Nanobody variants against a bacterial ribonuclease P protein

The target was the ribonuclease P protein component of a Bacteroidales bacterium.

Target sequence: MTTGFTGMTITRETFKKAERLSSRKTITKLFESGNTLFTRYFKVIWAESETDSPFPARIAFAVPKKRIRHAVIRNLLKRRIREAYRKNKYPFYKFLVSENIQIALMVIFRKDTIEEYSTLEKAVREMLGRISSEIREKRY

Starting nanobody, numbered sequentially along the chain: QVQLVESGGGLVQPGGRLRLSCAASGFTLPPNFRQWYRQSPGTERELVAAIRLGEGNTDYGDSVKGRFTISRDNAKTTVYLEMNSLKPEDTATYYCSADVYIDEYWGRGTQVTVSS

Backbone model:
């Protein structure tokens, strides 16, 4: 993580490779024993997962083929959801850092309709708030 | 080929009970989750219950919590939905589903009708 005059880090609206959840072993463990919550738009699976990453979260986004048949539409939705996360993750990251926790997170779209960016952005904010609440509950 | 077959639907009076079954076969990788959804005409498909096949953890939709119970057999190929204290608003087509990671598989559904 870089700060200062030449670089922006946690306060920038970027999405770096180190923020991506790609480890097959971690993903498998997540589906086996991760915490699950459902919102109107997402099925979310998360767990504590310590790494050497400077970021407190590693996240993957999925739009199931059986929900959205056309690949172009799935890619569009995935881009919109990722963009919404990218723009809204900073308060969530500050929370995770304040709790001294790193997590792995799988976000699965659960509608079969194309959703506008503004709808997905509200849904992502809600989702992050609910994950934060669950983390508090489990630690106390 | 993956198959999910629901059974046990039918017509029942308010306050009644039903047990739905969903048999699964043809999976190359074992499912992580099994679920029940329902849908009434003109509405979105809504989650009723979910079970994580490994650990057995369950989750329920708010409208059915305390009345419905999801369970599985020892072989983890069949899941059940015990429906108690049925209400007219529980009338719907009930679908079972299975997740292999992000891949969803669906049954054809079974009708449950709750009327006096």
């Amino acid at each position: 993580m870089t700060t200062g005059f030449t670089g922006m880090t946690i306060t920038r609206e970027t999405f770096k490779k180190a923020e991506r959840l790609s480890s097959r072993k971690t993903i498998t463990k997540l589906f086996e024993s991760g915490n699950t919550l459902f919102t109107r738009y997402f099925k979310v699976i998360w767990a504590e997962s310590e790494t050497d990453s400077p970021f407190p979260a590693r996240i993957a986004f999925a739009v199931p083929k059986k929900r959205i048949r056309h690949a172009v539409i799935r890619n569009l939705l995935k881009r919109r959801i990722r963009e919404a996360y990218r723009k809204n993750k900073y308060p969530f990251y500050k929370f995770l850092v304040s709790e001294n926790i790193q997590i792995a997170l799988m976000v699965i779209f659960r509608k079969d309709t194309i959703e506008e960016y503004s709808t997905l952005e509200k849904a992502v904010r809600e989702m992050l708030g609910r994950i934060s609440s669950e983390i508090r509950e489990k630690r106390y | 080929q993956v198959q999910l077959v629901e059974s046990g639907g039918g017509l029942v009076q308010p306050g009644g009970r039903l047990r739905l079954s969903c048999a699964a076969s043809g999976f190359t990788l074992p499912p992580n989750f099994r679920q029940w959804y329902r849908q009434s005409p003109g509405t979105e498909r809504e989650l009723v219950a979910a079970i994580r096949l490994g650990e057995g953890n369950t989750d329920y939709g708010d409208s059915v919590k305390g009345r419905f119970t999801i369970s599985r057999d020892n072989a983890k190929t069949t899941v059940y939905l015990e429906m108690n204290s049925l209400k007219p608003e529980d009338t719907a087509t009930y679908y079972c589903s299975a997740d292999v990671y992000i891949d969803e598989y669906w049954g054809r559904g079974t009708q449950v009708t709750v009327s006096s």

All structures and effects on binding described here were computed predictions, not laboratory measurements.

1. The changes R52Y/Y101Q/E104S were made in CDR2 and CDR3 of the starting nanobody, which served as the reference. It had no reliable modelled position on the target, so the old residues had no known partners. The takeaway for R52Y/Y101Q/E104S was that predicted binding deteriorated. The variant could not be placed reliably either, leaving no contacts to explain the drop.

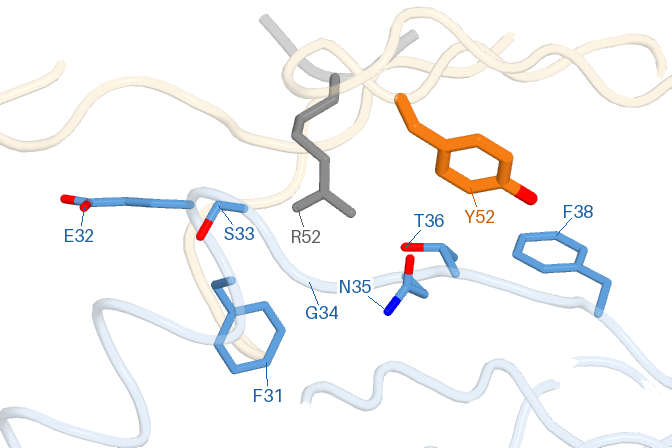
R52Y near target F31, E32, S33 and G34, with the old side chain in gray, the new one in orange and target residues in blue. Dashes in these pictures mark polar contacts in a single prediction; only those that persist from model to model count as bonds in the text.

2. Y101I replaced a CDR3 tyrosine, whose partners were undefined, with a branched aliphatic residue. In the Y101I variant, predicted recognition of the target was poorer than in the reference. Its placement remained uncertain, so the cause was unclear.

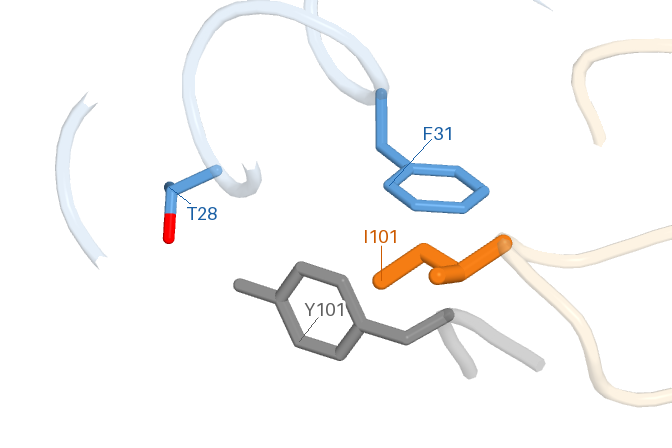
Y101I with target T28 and F31.

3. F33Y/Y101R/Y105L altered one aromatic residue in CDR1 and two in CDR3, none with established contacts. This variant behaved as a compromised binder in the prediction. No dependable complex emerged, and the effects of the three changes could not be separated.

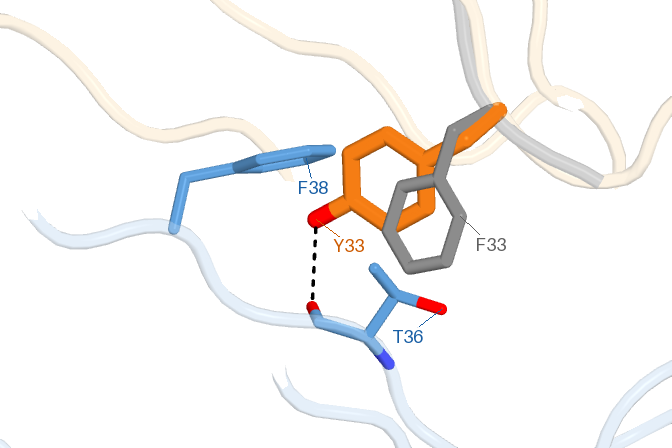
F33Y near target T36 and F38, with the old binder laid onto the new pose.

4. F33Y/A50H/Y101L put one change in each CDR, again at residues without assigned partners. The predicted affinity class for F33Y/A50H/Y101L was compromised. The model still did not settle on a binding mode, so it offered no structural reason.

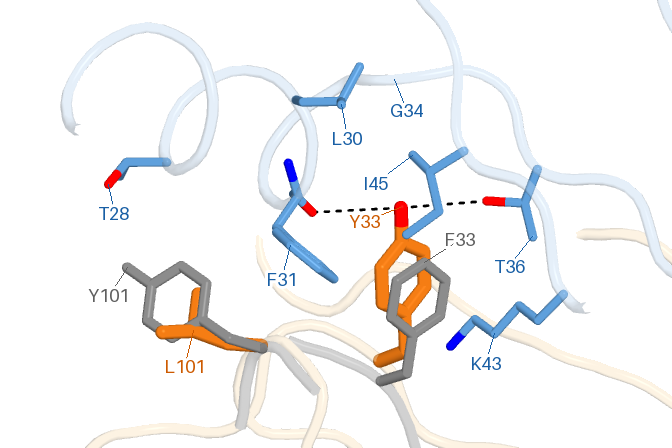
F33Y and Y101L among target residues including T28, F31, T36, K43 and I45.

5. Y101V exchanged the CDR3 tyrosine, still of unknown role, for a small hydrophobic residue. The modelled complex bearing Y101V was likely looser than with the reference. No trustworthy contacts appeared. Together with variant 2, this suggested that an aliphatic side chain was a poor substitute for Y101. The starting sequence remained the reference.

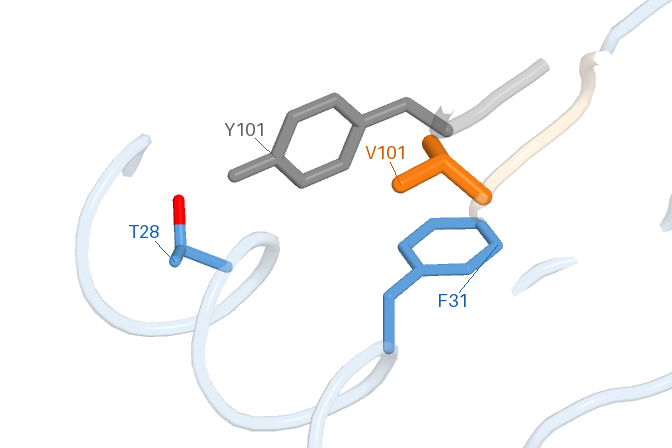
Y101V with target T28 and F31.

6. R52L removed a positive charge from CDR2, where the arginine had no defined contacts. By prediction, R52L was likely a wash. The nanobody did now take up a definite position, with L52 lying against target F31, E32, S33, G34 and T36, where a helix runs through a short loop into a strand. A leucine side chain cannot hydrogen-bond to the backbone there, which may explain why the contact brought no clear gain. The change was not kept.

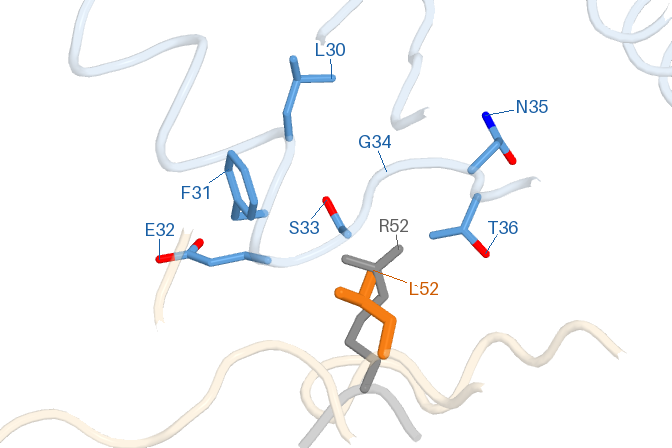
R52L beside the target stretch from L30 to T36.

7. R52Q/N57R/I102V combined two CDR2 changes with a slightly shorter side chain in CDR3. None of the old residues had known partners in the reference. The takeaway here was that predicted binding improved greatly. Q52 hydrogen-bonded to the backbone of target F31 and G34 and rested against E32 and S33. R57 hydrogen-bonded to the backbone of target S33, while V102 sat on the strand residues A62 and I108. Polar side chains that satisfied exposed backbone, together with a small hydrophobic contact, plausibly fixed the orientation, though no single change could be credited. This variant became the reference.

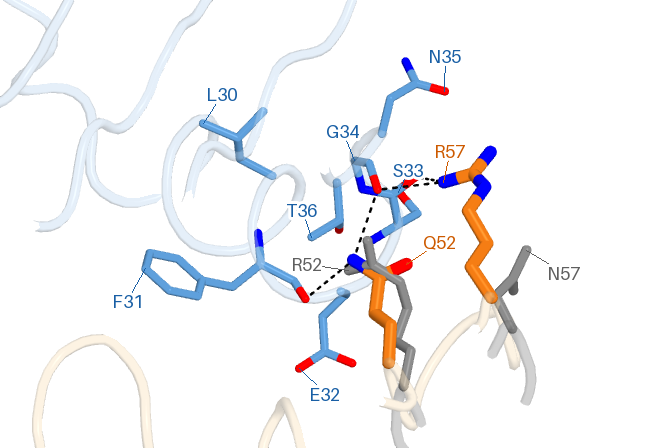
R52Q and N57R along the target segment containing F31, E32, S33 and G34.

8. G54N/E55I/D59M altered three more CDR2 positions. G54 had only grazed target E32, E55 had lain against S33, and D59 against F38. In this variant, predicted recognition of the target was improved over the reference. N54 made fuller contact with target E32, I55 stayed on S33, and M59 covered T36 as well as F38. Elsewhere, binder F33 left target F31, Q52 left E32, and a backbone hydrogen bond between binder E104 and target K66 disappeared. Methionine probably suited the aromatic F38 better than aspartate, and removing acidic groups near target E32 may also have helped, but these effects were not isolated. All three changes were carried forward.

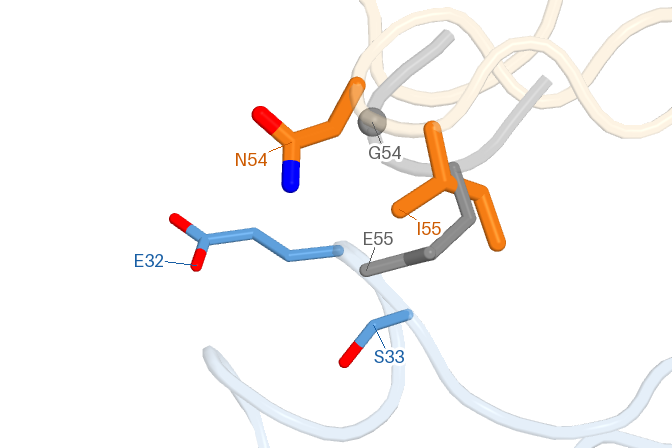
E55I and G54N next to target E32 and S33.

9. N32V placed a branched hydrophobic residue in CDR1, where the asparagine had rested on target F31. Variant N32V was predicted to behave as a severely compromised binder. The nanobody no longer had a reliable position on the target. A hydrophobic side chain might seem a good neighbour for phenylalanine, but the result suggested that the polar amide of N32, or the loop shape it allowed, mattered more.

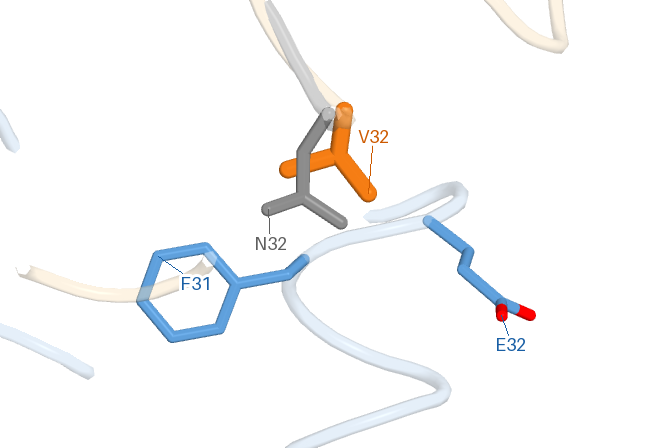
N32V with target F31 and E32.

10. I55V trimmed one carbon from the CDR2 residue lying against target S33. The computed affinity class for I55V was improved. V55 kept the same partner, so the contacts did not explain the gain. The smaller side chain may simply have fitted more comfortably against the target loop. This variant became the reference.

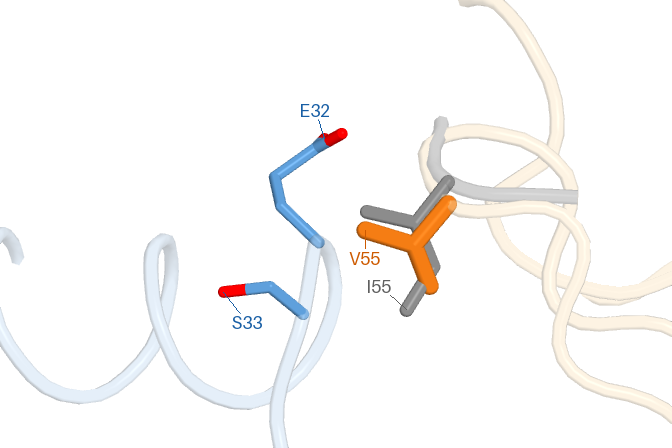
I55V beside target E32 and S33.

11. N54W introduced a large aromatic ring in CDR2, where the asparagine had touched target E32. The modelled complex bearing N54W was likely looser than with the reference. W54 also lay against E32 and found no further partner. A bulky, mostly nonpolar ring was probably a poorer match for this charged helix residue than a small amide.

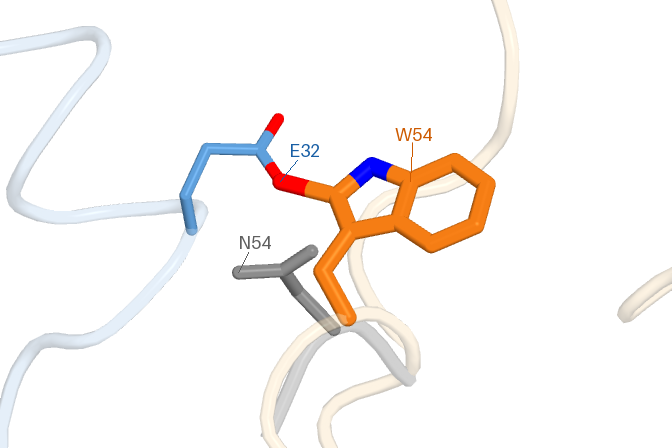
N54W next to target E32.

12. N32G/Y101F/V102N changed CDR1 and CDR3 together. In the current reference, N32 touched target F31 and hydrogen-bonded to E32, Y101 also leaned on F31, and V102 covered A62 and I108. This combination was likely a major setback for predicted binding. The model could no longer place the nanobody with confidence. The changes had removed the amide at 32 and the hydroxyl at 101, and put a polar group where valine had met a hydrophobic patch. The loss of N32 echoed variant 9, but any of the three could have contributed.

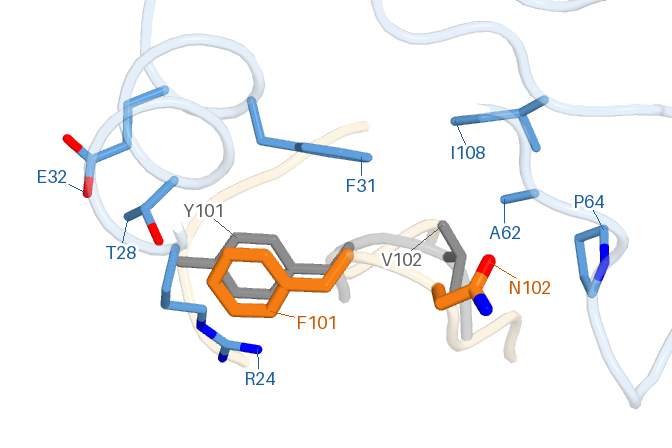
V102N and Y101F among target residues including T28, F31, A62 and I108.

13. F33I replaced the CDR1 ring that had spanned target T36, K43 and I45 on the strands. The takeaway for F33I was that predicted binding deteriorated sharply. I33 left those partners and touched F38 instead. Binder Q52 lost its hydrogen bond to the backbone of target F31 and its contact with S33, while gaining T36. Binder E104 traded packing against target K66 for a backbone hydrogen bond to it. The shorter, branched side chain apparently could not fill the space of the ring, and the surrounding interface shifted.

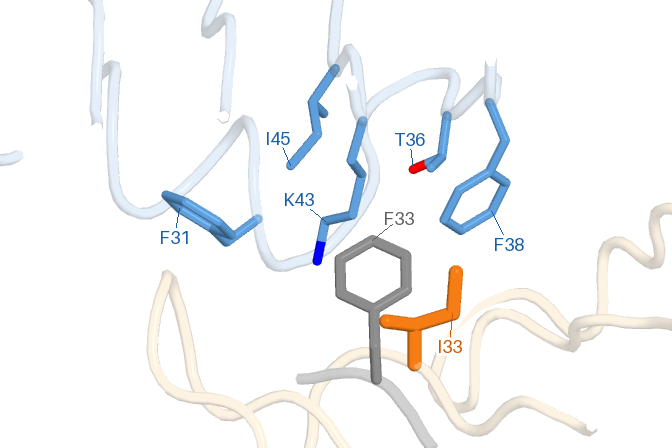
F33I near target T36, F38, K43 and I45.

14. N54H/M59T/V102Y changed two CDR2 residues and one in CDR3. N54 had touched target E32, M59 had covered T36 and F38, and V102 had sat on A62 and I108. In this variant, predicted recognition of the target was poorer than in the reference. H54 stayed on E32, T59 retained only F38, and Y102 kept the valine's partners while also reaching target F31 and M106. Backbone hydrogen bonds appeared from binder Q52 to target L30 and from binder E104 to target K66, but the framework residue W106 came away from K66. The added contacts brought no net benefit. Crowding at 102 and the shorter reach at 59 were both possible reasons.

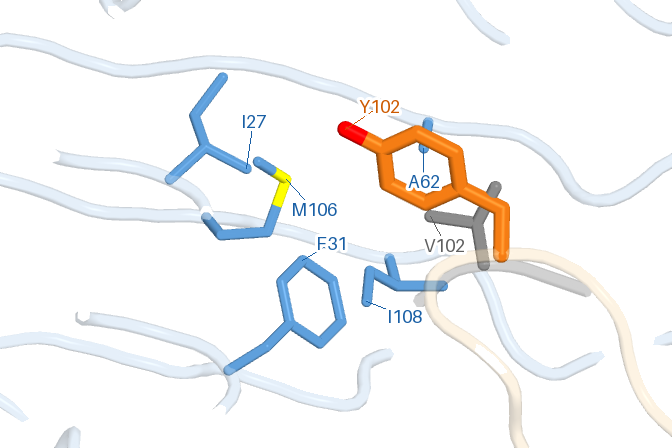
V102Y with target F31, A62, M106 and I108.

15. F33M put a flexible hydrophobic chain in place of the CDR1 ring resting on target T36, K43 and I45. In the model, variant F33M behaved as a much weaker binder. M33 held on to T36 alone. As with F33I, binder Q52 lost its hydrogen bond to the backbone of target F31 and its contact with S33, and this time binder N54 also left target E32. The two single changes suggested that hydrophobicity was not enough, and that the flat ring helped hold CDR2 against the target.

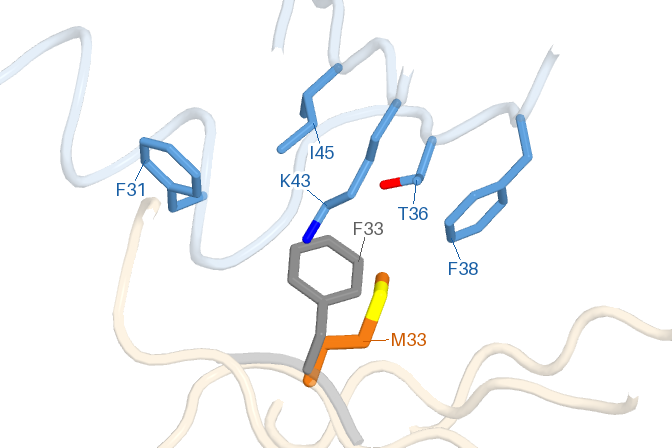
F33M near target T36, K43 and I45.

16. N32Q/N54Y/V102L enlarged one residue in each CDR. N32 had touched target F31 and hydrogen-bonded to E32, N54 had rested on E32, and V102 on A62 and I108. The predicted affinity class for this combination was compromised. Q32 kept F31 but lost the hydrogen bond, Y54 only brushed E32, and L102 had the same partners as valine. Binder E104 gained a backbone hydrogen bond to target K66, while W106 lost contact with it. The weakened hold on target E32 was a plausible cause, consistent with the result for an aromatic at 54 in variant 11, though the changes were not separated.

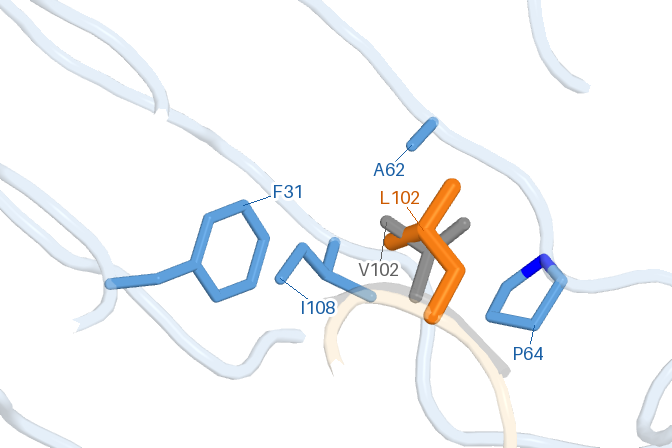
V102L with target F31, A62, P64 and I108.

17. D99Y replaced the CDR3 aspartate that had formed a salt bridge with target K43. By prediction, D99Y was likely a large setback. Y99 made only glancing contact with target K43 and R67, and a new hydrogen bond from binder Y101 to target T28 did not compensate. The likely reason was the loss of a negative charge facing a basic part of the target, perhaps compounded by the bulk of the ring.

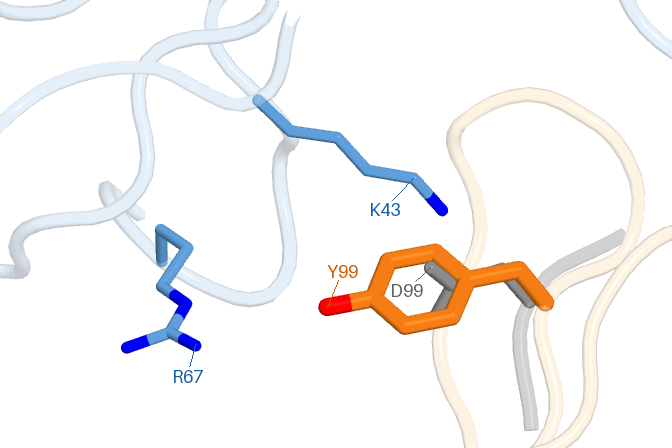
D99Y near target K43 and R67.

18. Y101I repeated the change from variant 2, now in a reference where the tyrosine leaned on target F31. The modelled complex bearing Y101I was likely looser than with the reference. I101 still touched F31. In the binder framework, Y37 gained a hydrogen bond to target R67, and W106 lost contact with target K66. Tyrosine probably offered F31 a broader, aromatic surface. Every variant that replaced Y101 had fared worse, although the one with phenylalanine carried other changes and left open whether the hydroxyl mattered.

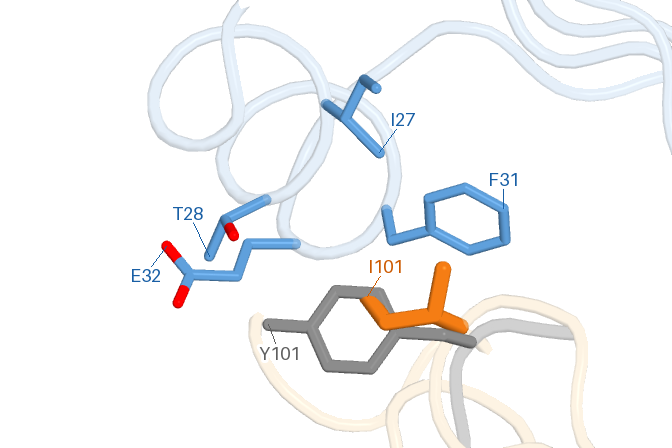
Y101I with target I27, T28, F31 and E32.

The best design overall was variant 10, which differed from the start by R52Q/G54N/E55V/N57R/D59M/I102V. It had a confidently modelled interface and was predicted to bind far better than the starting nanobody.

Final sequence: QVQLVESGGGLVQPGGRLRLSCAASGFTLPPNFRQWYRQSPGTERELVAAIQLNVGRTMYGDSVKGRFTISRDNAKTTVYLEMNSLKPEDTATYYCSADVYVDEYWGRGTQVTVSS

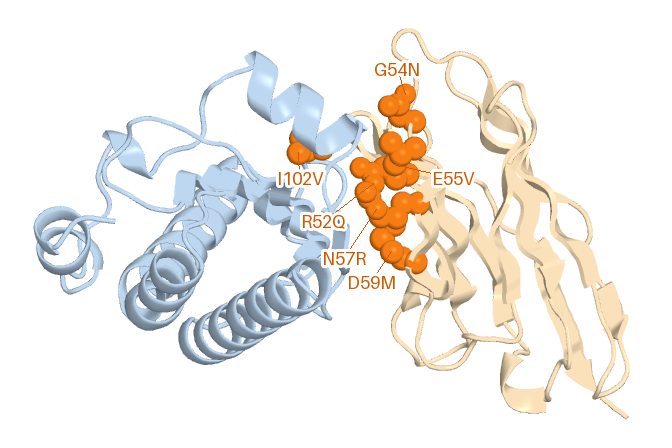
The whole final complex, with the target in pale blue, the binder in pale orange and the side chains that differ from the start as orange spheres.

Against this target, the predictions favored a binder that gripped the helix end and loop from F31 to G34 with polar side chains. Binder Q52 and R57 hydrogen-bonded to the backbone there, and N32 to E32. Compact residues suited the neighbouring binder positions, with asparagine preferred to tryptophan at 54 and valine to isoleucine at 55.

The predictions also favored aromatic and hydrophobic cover next to that grip. Binder F33 lay over target T36, K43 and I45, Y101 against F31, and V102 on A62 and I108. M59 covered target T36 and F38, with binder L47 and A50 also on F38. Support for M59 and V102, like that for Q52 and R57, came from combined changes.

Acidic binder residues met the target's basic ones: D99 paired with K43, E104 with R67, and framework E44 with R40 and K111. Of these, only D99 was tested alone. The framework also contributed a hydrogen bond from Y37 to target R110 and contact between W106 and target K66.

The changes most clearly disfavored by the predictions were replacing the ring of F33, giving up the charge of D99 and removing the amide of N32. Aliphatic residues at 101 and large rings at 54 also fared poorly, and no variant with a bulkier or more polar residue in place of V102 did better.